The surface this nanobody covers on its target, a bacterial HPr domain-containing protein, is made mostly of helices and nearby loops, with exposed hydrophobic side chains next to polar and charged ones. All structures and binding outcomes here are computed predictions, not experimental measurements.

Target sequence: METLNVSKKVMVQNAQGLHARPADLFVKTANRYSSSIEVTKGSETVDGKSILNILTLAAEQGTELEIHAIGDDANEALAALTELFEQGFE

Starting nanobody: QVQLVESGGGLVQAGGSLRLSCAASGSISDNYIRGWYRQAPGKQRELVAAIDSSGETNYADSVKGRFTISRDNAKNTVYLQMNSLKPGDTAVYYCNLLLFAGDGLLDYWGQGTQVTVSS

Numbering runs sequentially along each chain, without an antibody scheme. Substitutions are always in the binder, and each candidate is made from and compared with the running best, initially the starting nanobody.

The first candidate changes T to A at position 57 and N to R at position 58, both in CDR2. T57 only grazes target L52, while N58 hydrogen-bonds to the L52 backbone and to target T56. Predicted binding is essentially unchanged. A57 stays peripheral, and R58 lies against target L52, N53 and T56 without those hydrogen bonds, so its wider contact may offset their loss. Neither substitution is kept.

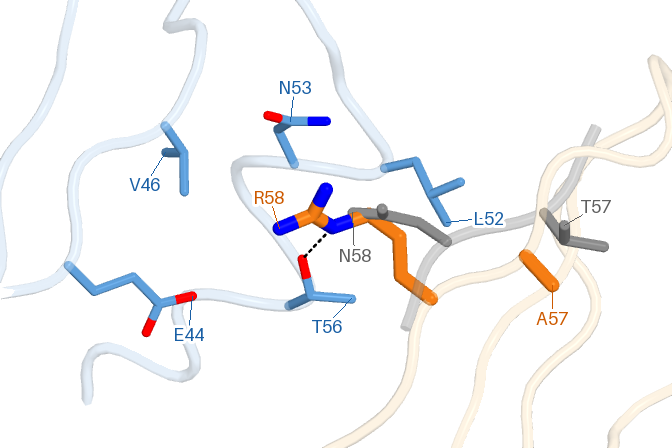
T to A at 57 and N to R at 58 near target L52, N53 and T56, with old side chains gray, new ones orange and target residues blue. Throughout, dashed lines are the polar contacts of just the one model drawn; the discussion ignores those that don't recur across predictions.

In CDR3, the next candidate combines L to Y at position 98 with F to E at position 100. L98 rests on target A20 and L55, and F100 on target D24. The modelled interaction gets much weaker. Y98 keeps the same partners, but E100 only brushes target K28, and binder Y37 and D107 lose their hydrogen bonds to target H19. Crowding at 98 or an acid near D24 could be responsible.

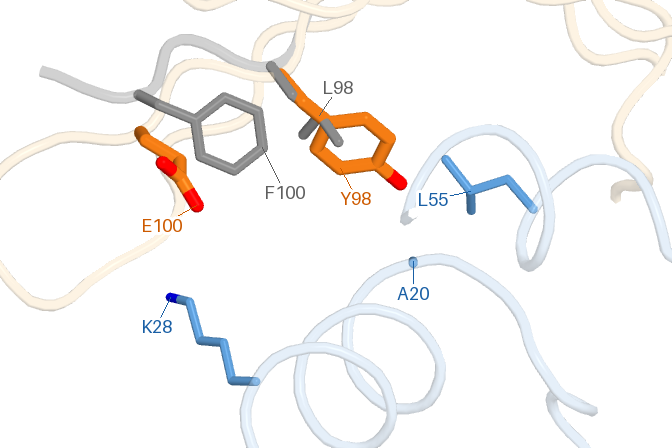
L to Y at 98 and F to E at 100 with target A20, K28 and L55, the old binder overlaid on the new pose.

Back in CDR2, E to V at position 56 comes with T to F at position 57. E56 leans on target L52, which T57 hardly reaches. This is expected to be about as strong a binder as the running best. V56 keeps the contact, F57 remains marginal, and binder N58 loses its bond to the L52 backbone. The added hydrophobicity seems to find little to cover, and the pair is dropped.

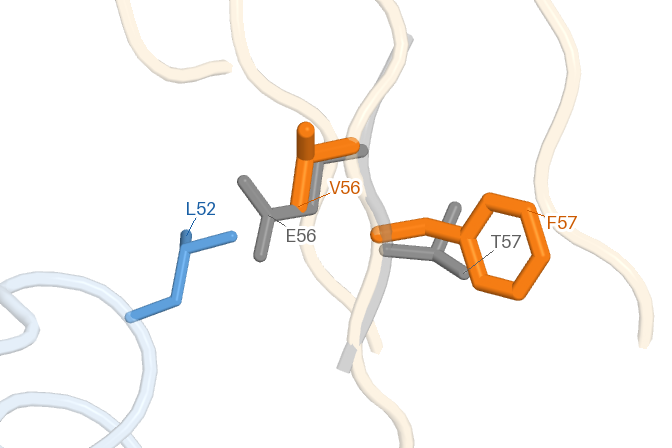
E to V at 56 and T to F at 57 beside target L52.

Then comes D to Y at position 107 in CDR3, where the aspartate hydrogen-bonds to target H19 and touches target A20. Predicted binding is sharply reduced. The model cannot place this candidate reliably, so its contacts are unknown. A compact carboxylate is a good partner for histidine, and a bulky tyrosine probably cannot stand in for it.

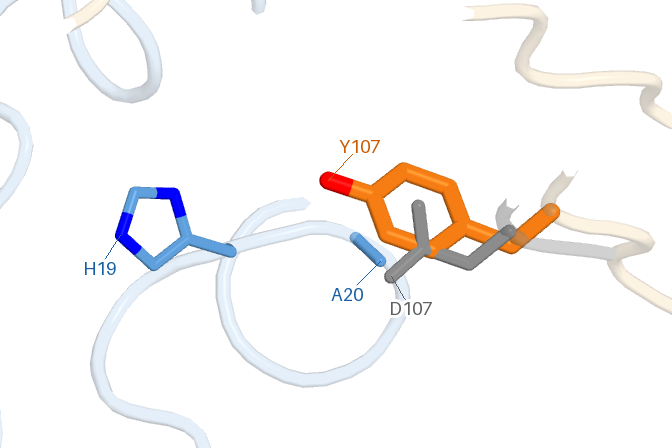
D to Y at 107 with target H19 and A20.

Another CDR3 substitution, N to T at position 96, replaces a residue at the fringe of target H19. The modelled interaction gets weaker. T96 makes no consistent contact with the target. So small a lost contact hardly explains the result, though the asparagine may help support the loop.

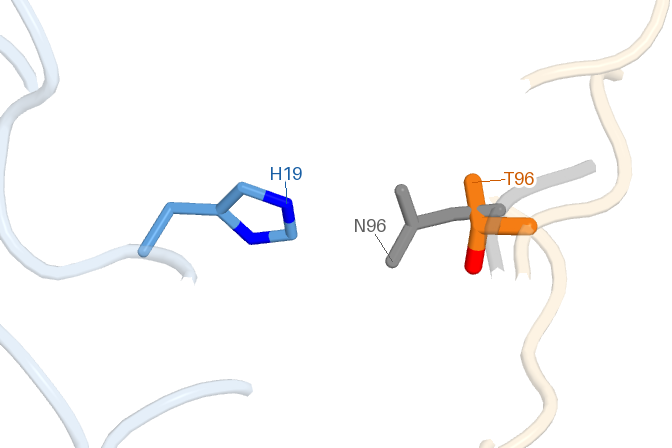
N to T at 96 near target H19.

The next candidate pairs T to I at position 57 with L to I at position 98. T57 skims target L52, and L98 sits against target A20 and L55. Predicted binding is improved, and the pair enters the running best. I57 is still peripheral, I98 rests on L55, and binder F100 now reaches target I51. A better fit around CDR3 is plausible, but neither substitution is tested alone, so the credit cannot be assigned.

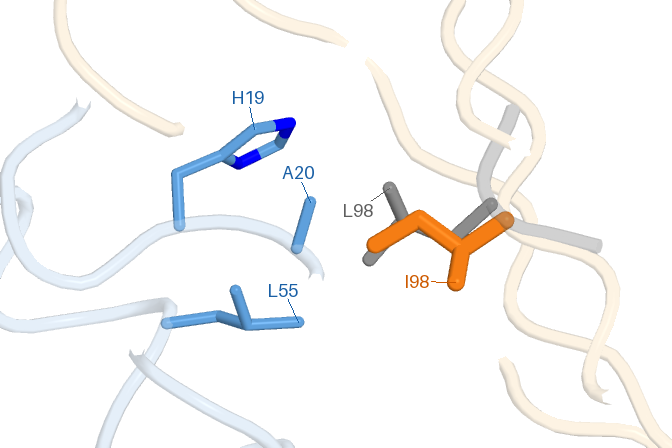
L to I at 98 with target H19, A20 and L55.

D to M at position 52 alters a CDR2 residue lying against the target's L52. Predicted binding stays about level, and the aspartate is retained. M52 reaches both target I51 and L52, but binder I33 loses contact with L52, F100 loses I51, and N58 loses its bond to the L52 backbone. The methionine appears to take over surface that its neighbours already covered.

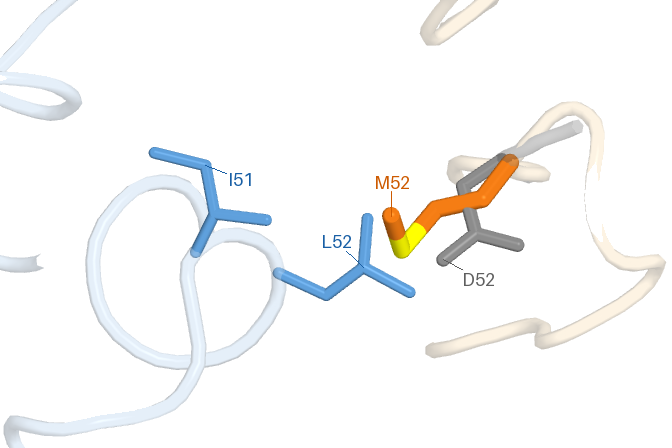
D to M at binder position 52 with target I51 and L52.

Y to R at position 59 in CDR2 is tried together with D to S at position 107. Y59 is in faint contact with target T56, while D107 hydrogen-bonds to target H19. The result is expected to be a much weaker binder. R59 has no lasting contact, S107 only grazes target H19 and A20, and binder Y37 also loses its bond to H19. Given the tyrosine result at 107, losing the aspartate is the likelier cause, although R59 may contribute.

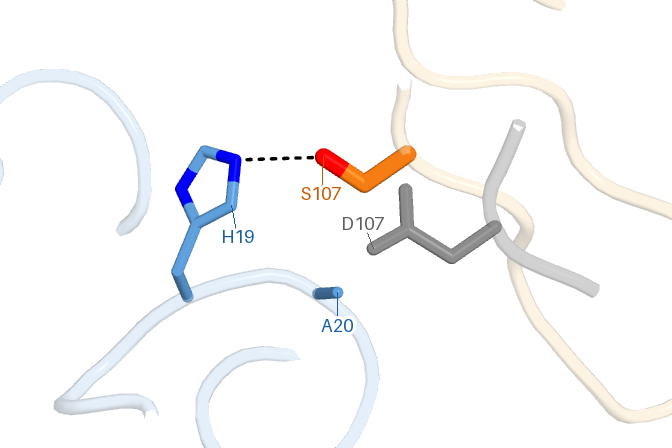
D to S at 107 with target H19 and A20.

Next is F to W at position 100, where the phenyl ring lies across target D24 and I51. The modelled interaction gets stronger, making this the running best. W100 keeps both contacts and adds a hydrogen bond to D24. Tryptophan likely suits this boundary between polar and hydrophobic surface because it offers both a broad ring and an NH donor.

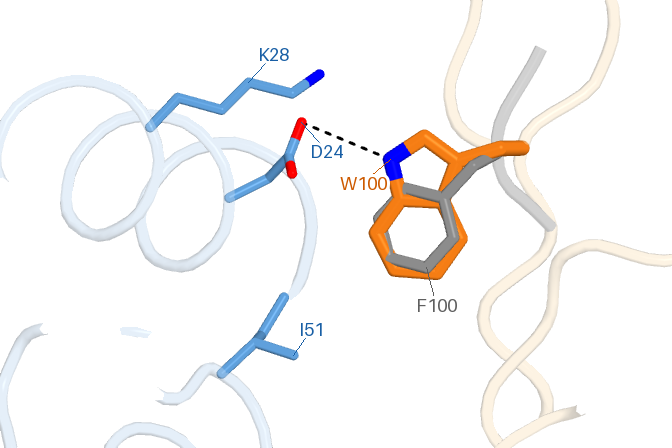
F to W at 100 with target D24, K28 and I51.

The following candidate has I to Y at position 98. In the running best, the isoleucine touches target H19 and L55. Predicted binding falls steeply. Y98 contacts A20 as well and hydrogen-bonds to H19, but binder Y37 loses H19 altogether and binder I33 loses L55. The ring probably crowds out its neighbours, at a cost the new bond cannot repay.

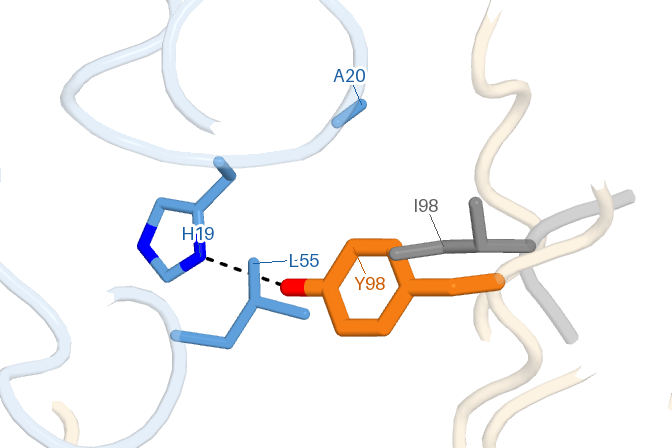
I to Y at 98 with target H19, A20 and L55.

In CDR1, I to N at position 33 replaces a side chain spanning target I51, L52 and L55. The modelled interaction becomes far weaker. N33 keeps only L55, and binder L47 loses its own contact with that residue. A polar amide is presumably a poor cover for this hydrophobic patch.

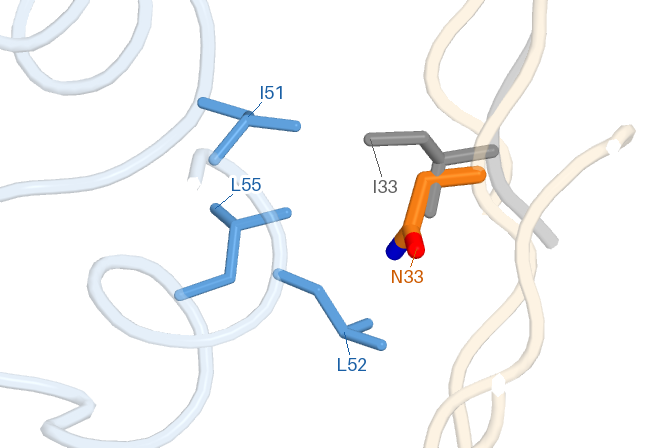
I to N at 33 with target I51, L52 and L55.

N to Q at position 58 lengthens the side chain that hydrogen-bonds to target T56. Predicted binding shows no real change, so N58 stays. Q58 makes only glancing contact with target L52, N53 and T56. As with arginine here, giving up the hydrogen bond seems to cost little.

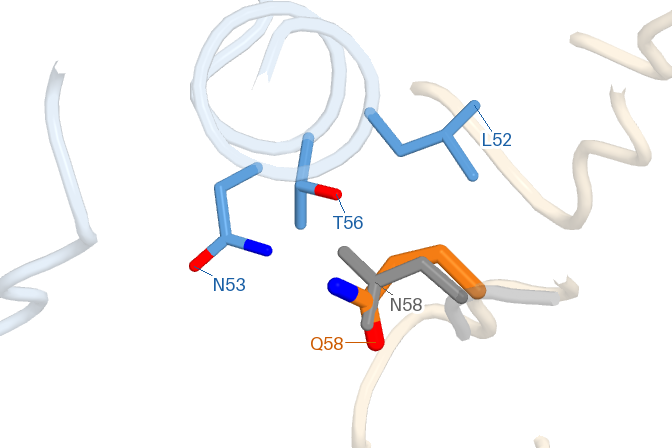
N to Q at 58 with target L52, N53 and T56.

G to E at position 104 affects a CDR3 residue with no regular target contact. The modelled interaction is about as strong as before, and the glycine remains. E104 does not engage the target either, so its charge probably faces solvent.

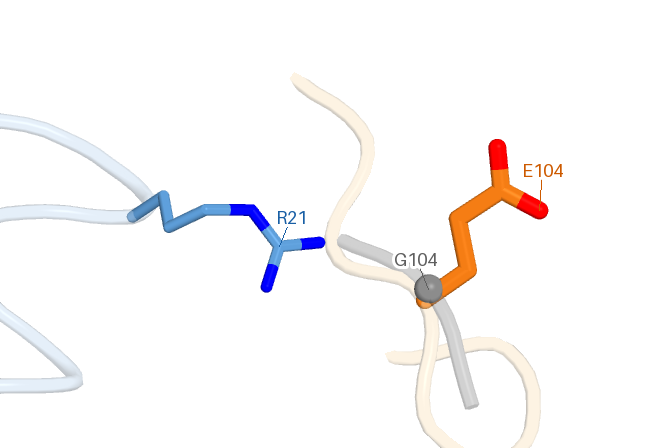
G to E at 104 with target R21.

One residue along, L to V at position 105 shortens a side chain that rests on target A20, R21 and D24. This candidate is expected to be a stronger binder and becomes the running best. V105 has the same partners, so the contacts do not explain the gain. The smaller, branched side chain may sit more comfortably against the helix.

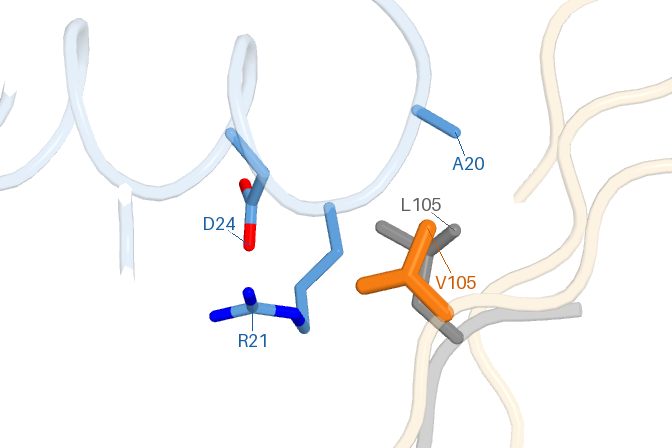
L to V at 105 with target A20, R21 and D24.

D to M at position 52 returns on this newer background, where the aspartate only brushes the target's L52. Predicted binding is again effectively unchanged, and the substitution is left out. M52 contacts target I51 and L52, while binder W100 loses I51 and N58 loses its bond to the L52 backbone. Once more, this looks like an even trade.

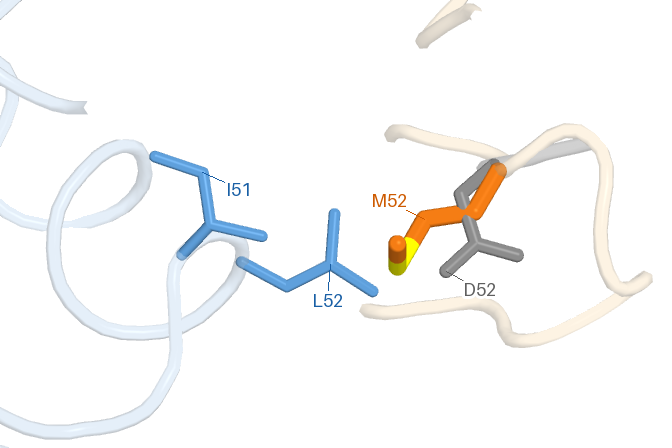
D to M at binder position 52 on the newer background, with target I51 and L52.

With I to F at position 98, the residue replaced is now nestled against target H19, A20 and L55. Predicted binding is greatly reduced. F98 keeps A20 and L55 and reaches target I51, but leaves H19. Phenylalanine has no hydroxyl, so the trouble it shares with tyrosine is probably the size and shape of the ring.

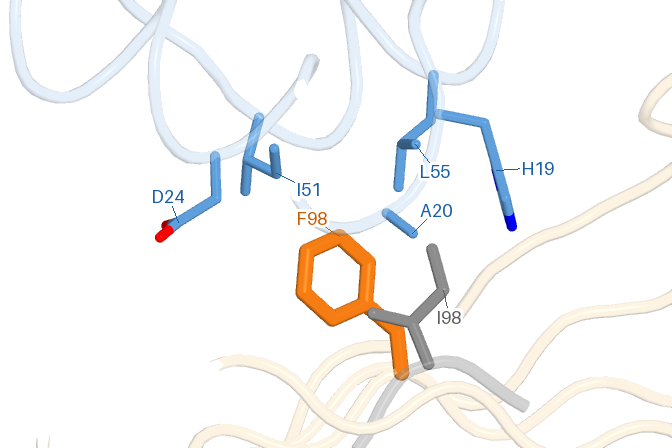
I to F at 98 with target H19, A20, D24, I51 and L55.

I to D at position 33 puts an acid where isoleucine covers target I51, L52 and L55. This is expected to be a far weaker binder. D33 retains only L55, binder L47 loses that residue, and the hydrogen bonds from binder N58 to target L52 and from W100 to target D24 disappear. Since neutral asparagine also fares badly, lost hydrophobic cover is a likelier explanation than charge alone.

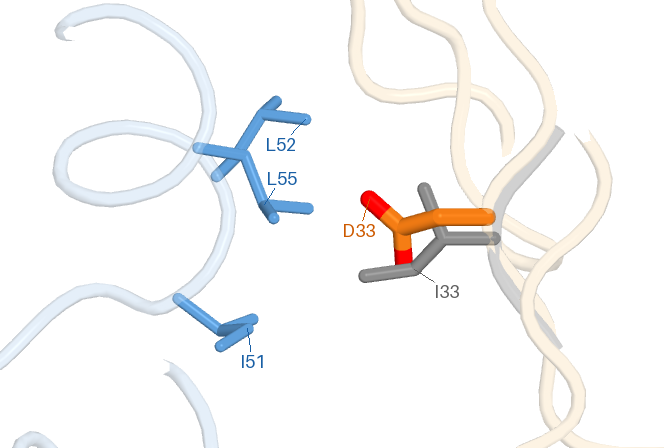
I to D at 33 with target I51, L52 and L55.

The best design overall carries T to I at position 57, L to I at position 98, F to W at position 100 and L to V at position 105. Its predicted binding is greatly improved over the start, and its interface is modelled with confidence.

Final nanobody: QVQLVESGGGLVQAGGSLRLSCAASGSISDNYIRGWYRQAPGKQRELVAAIDSSGEINYADSVKGRFTISRDNAKNTVYLQMNSLKPGDTAVYYCNLILWAGDGVLDYWGQGTQVTVSS

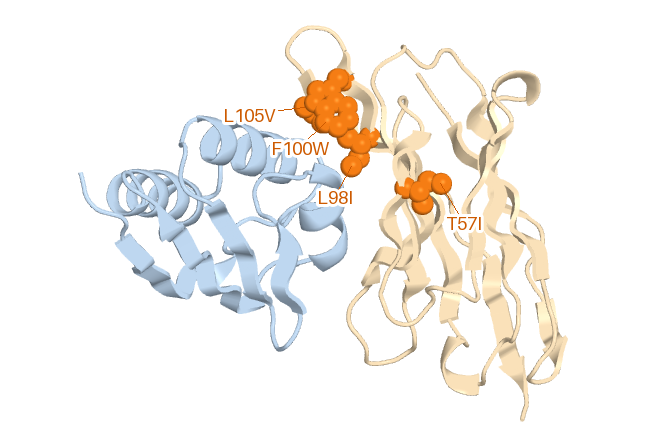
The whole final complex, target pale blue and binder pale orange, with side chains that differ from the start as orange spheres.

For this target, the predictions favor aliphatic cover for its hydrophobic patch, with binder I33 across I51, L52 and L55, and I98 between H19, A20 and L55. They also favor keeping the binder's arrangement around target H19, where D107 and framework Y37 supply hydrogen bonds, W109 rests alongside and N96 is close by. The helix bearing target D24 is best served by tryptophan at 100, which can both stack against the surface and donate a hydrogen bond, and by a compact valine at 105. Framework L47 on target L55 and T56, and Q44 on target E60, complete the footprint, though neither is varied.

Binder positions 52, 56, 57, 58 and 104 appear tolerant of the substitutions tried. The changes to avoid, by these predictions, are polar residues at 33, aromatic rings at 98, threonine at 96, loss of the aspartate at 107 and possibly an acid at 100.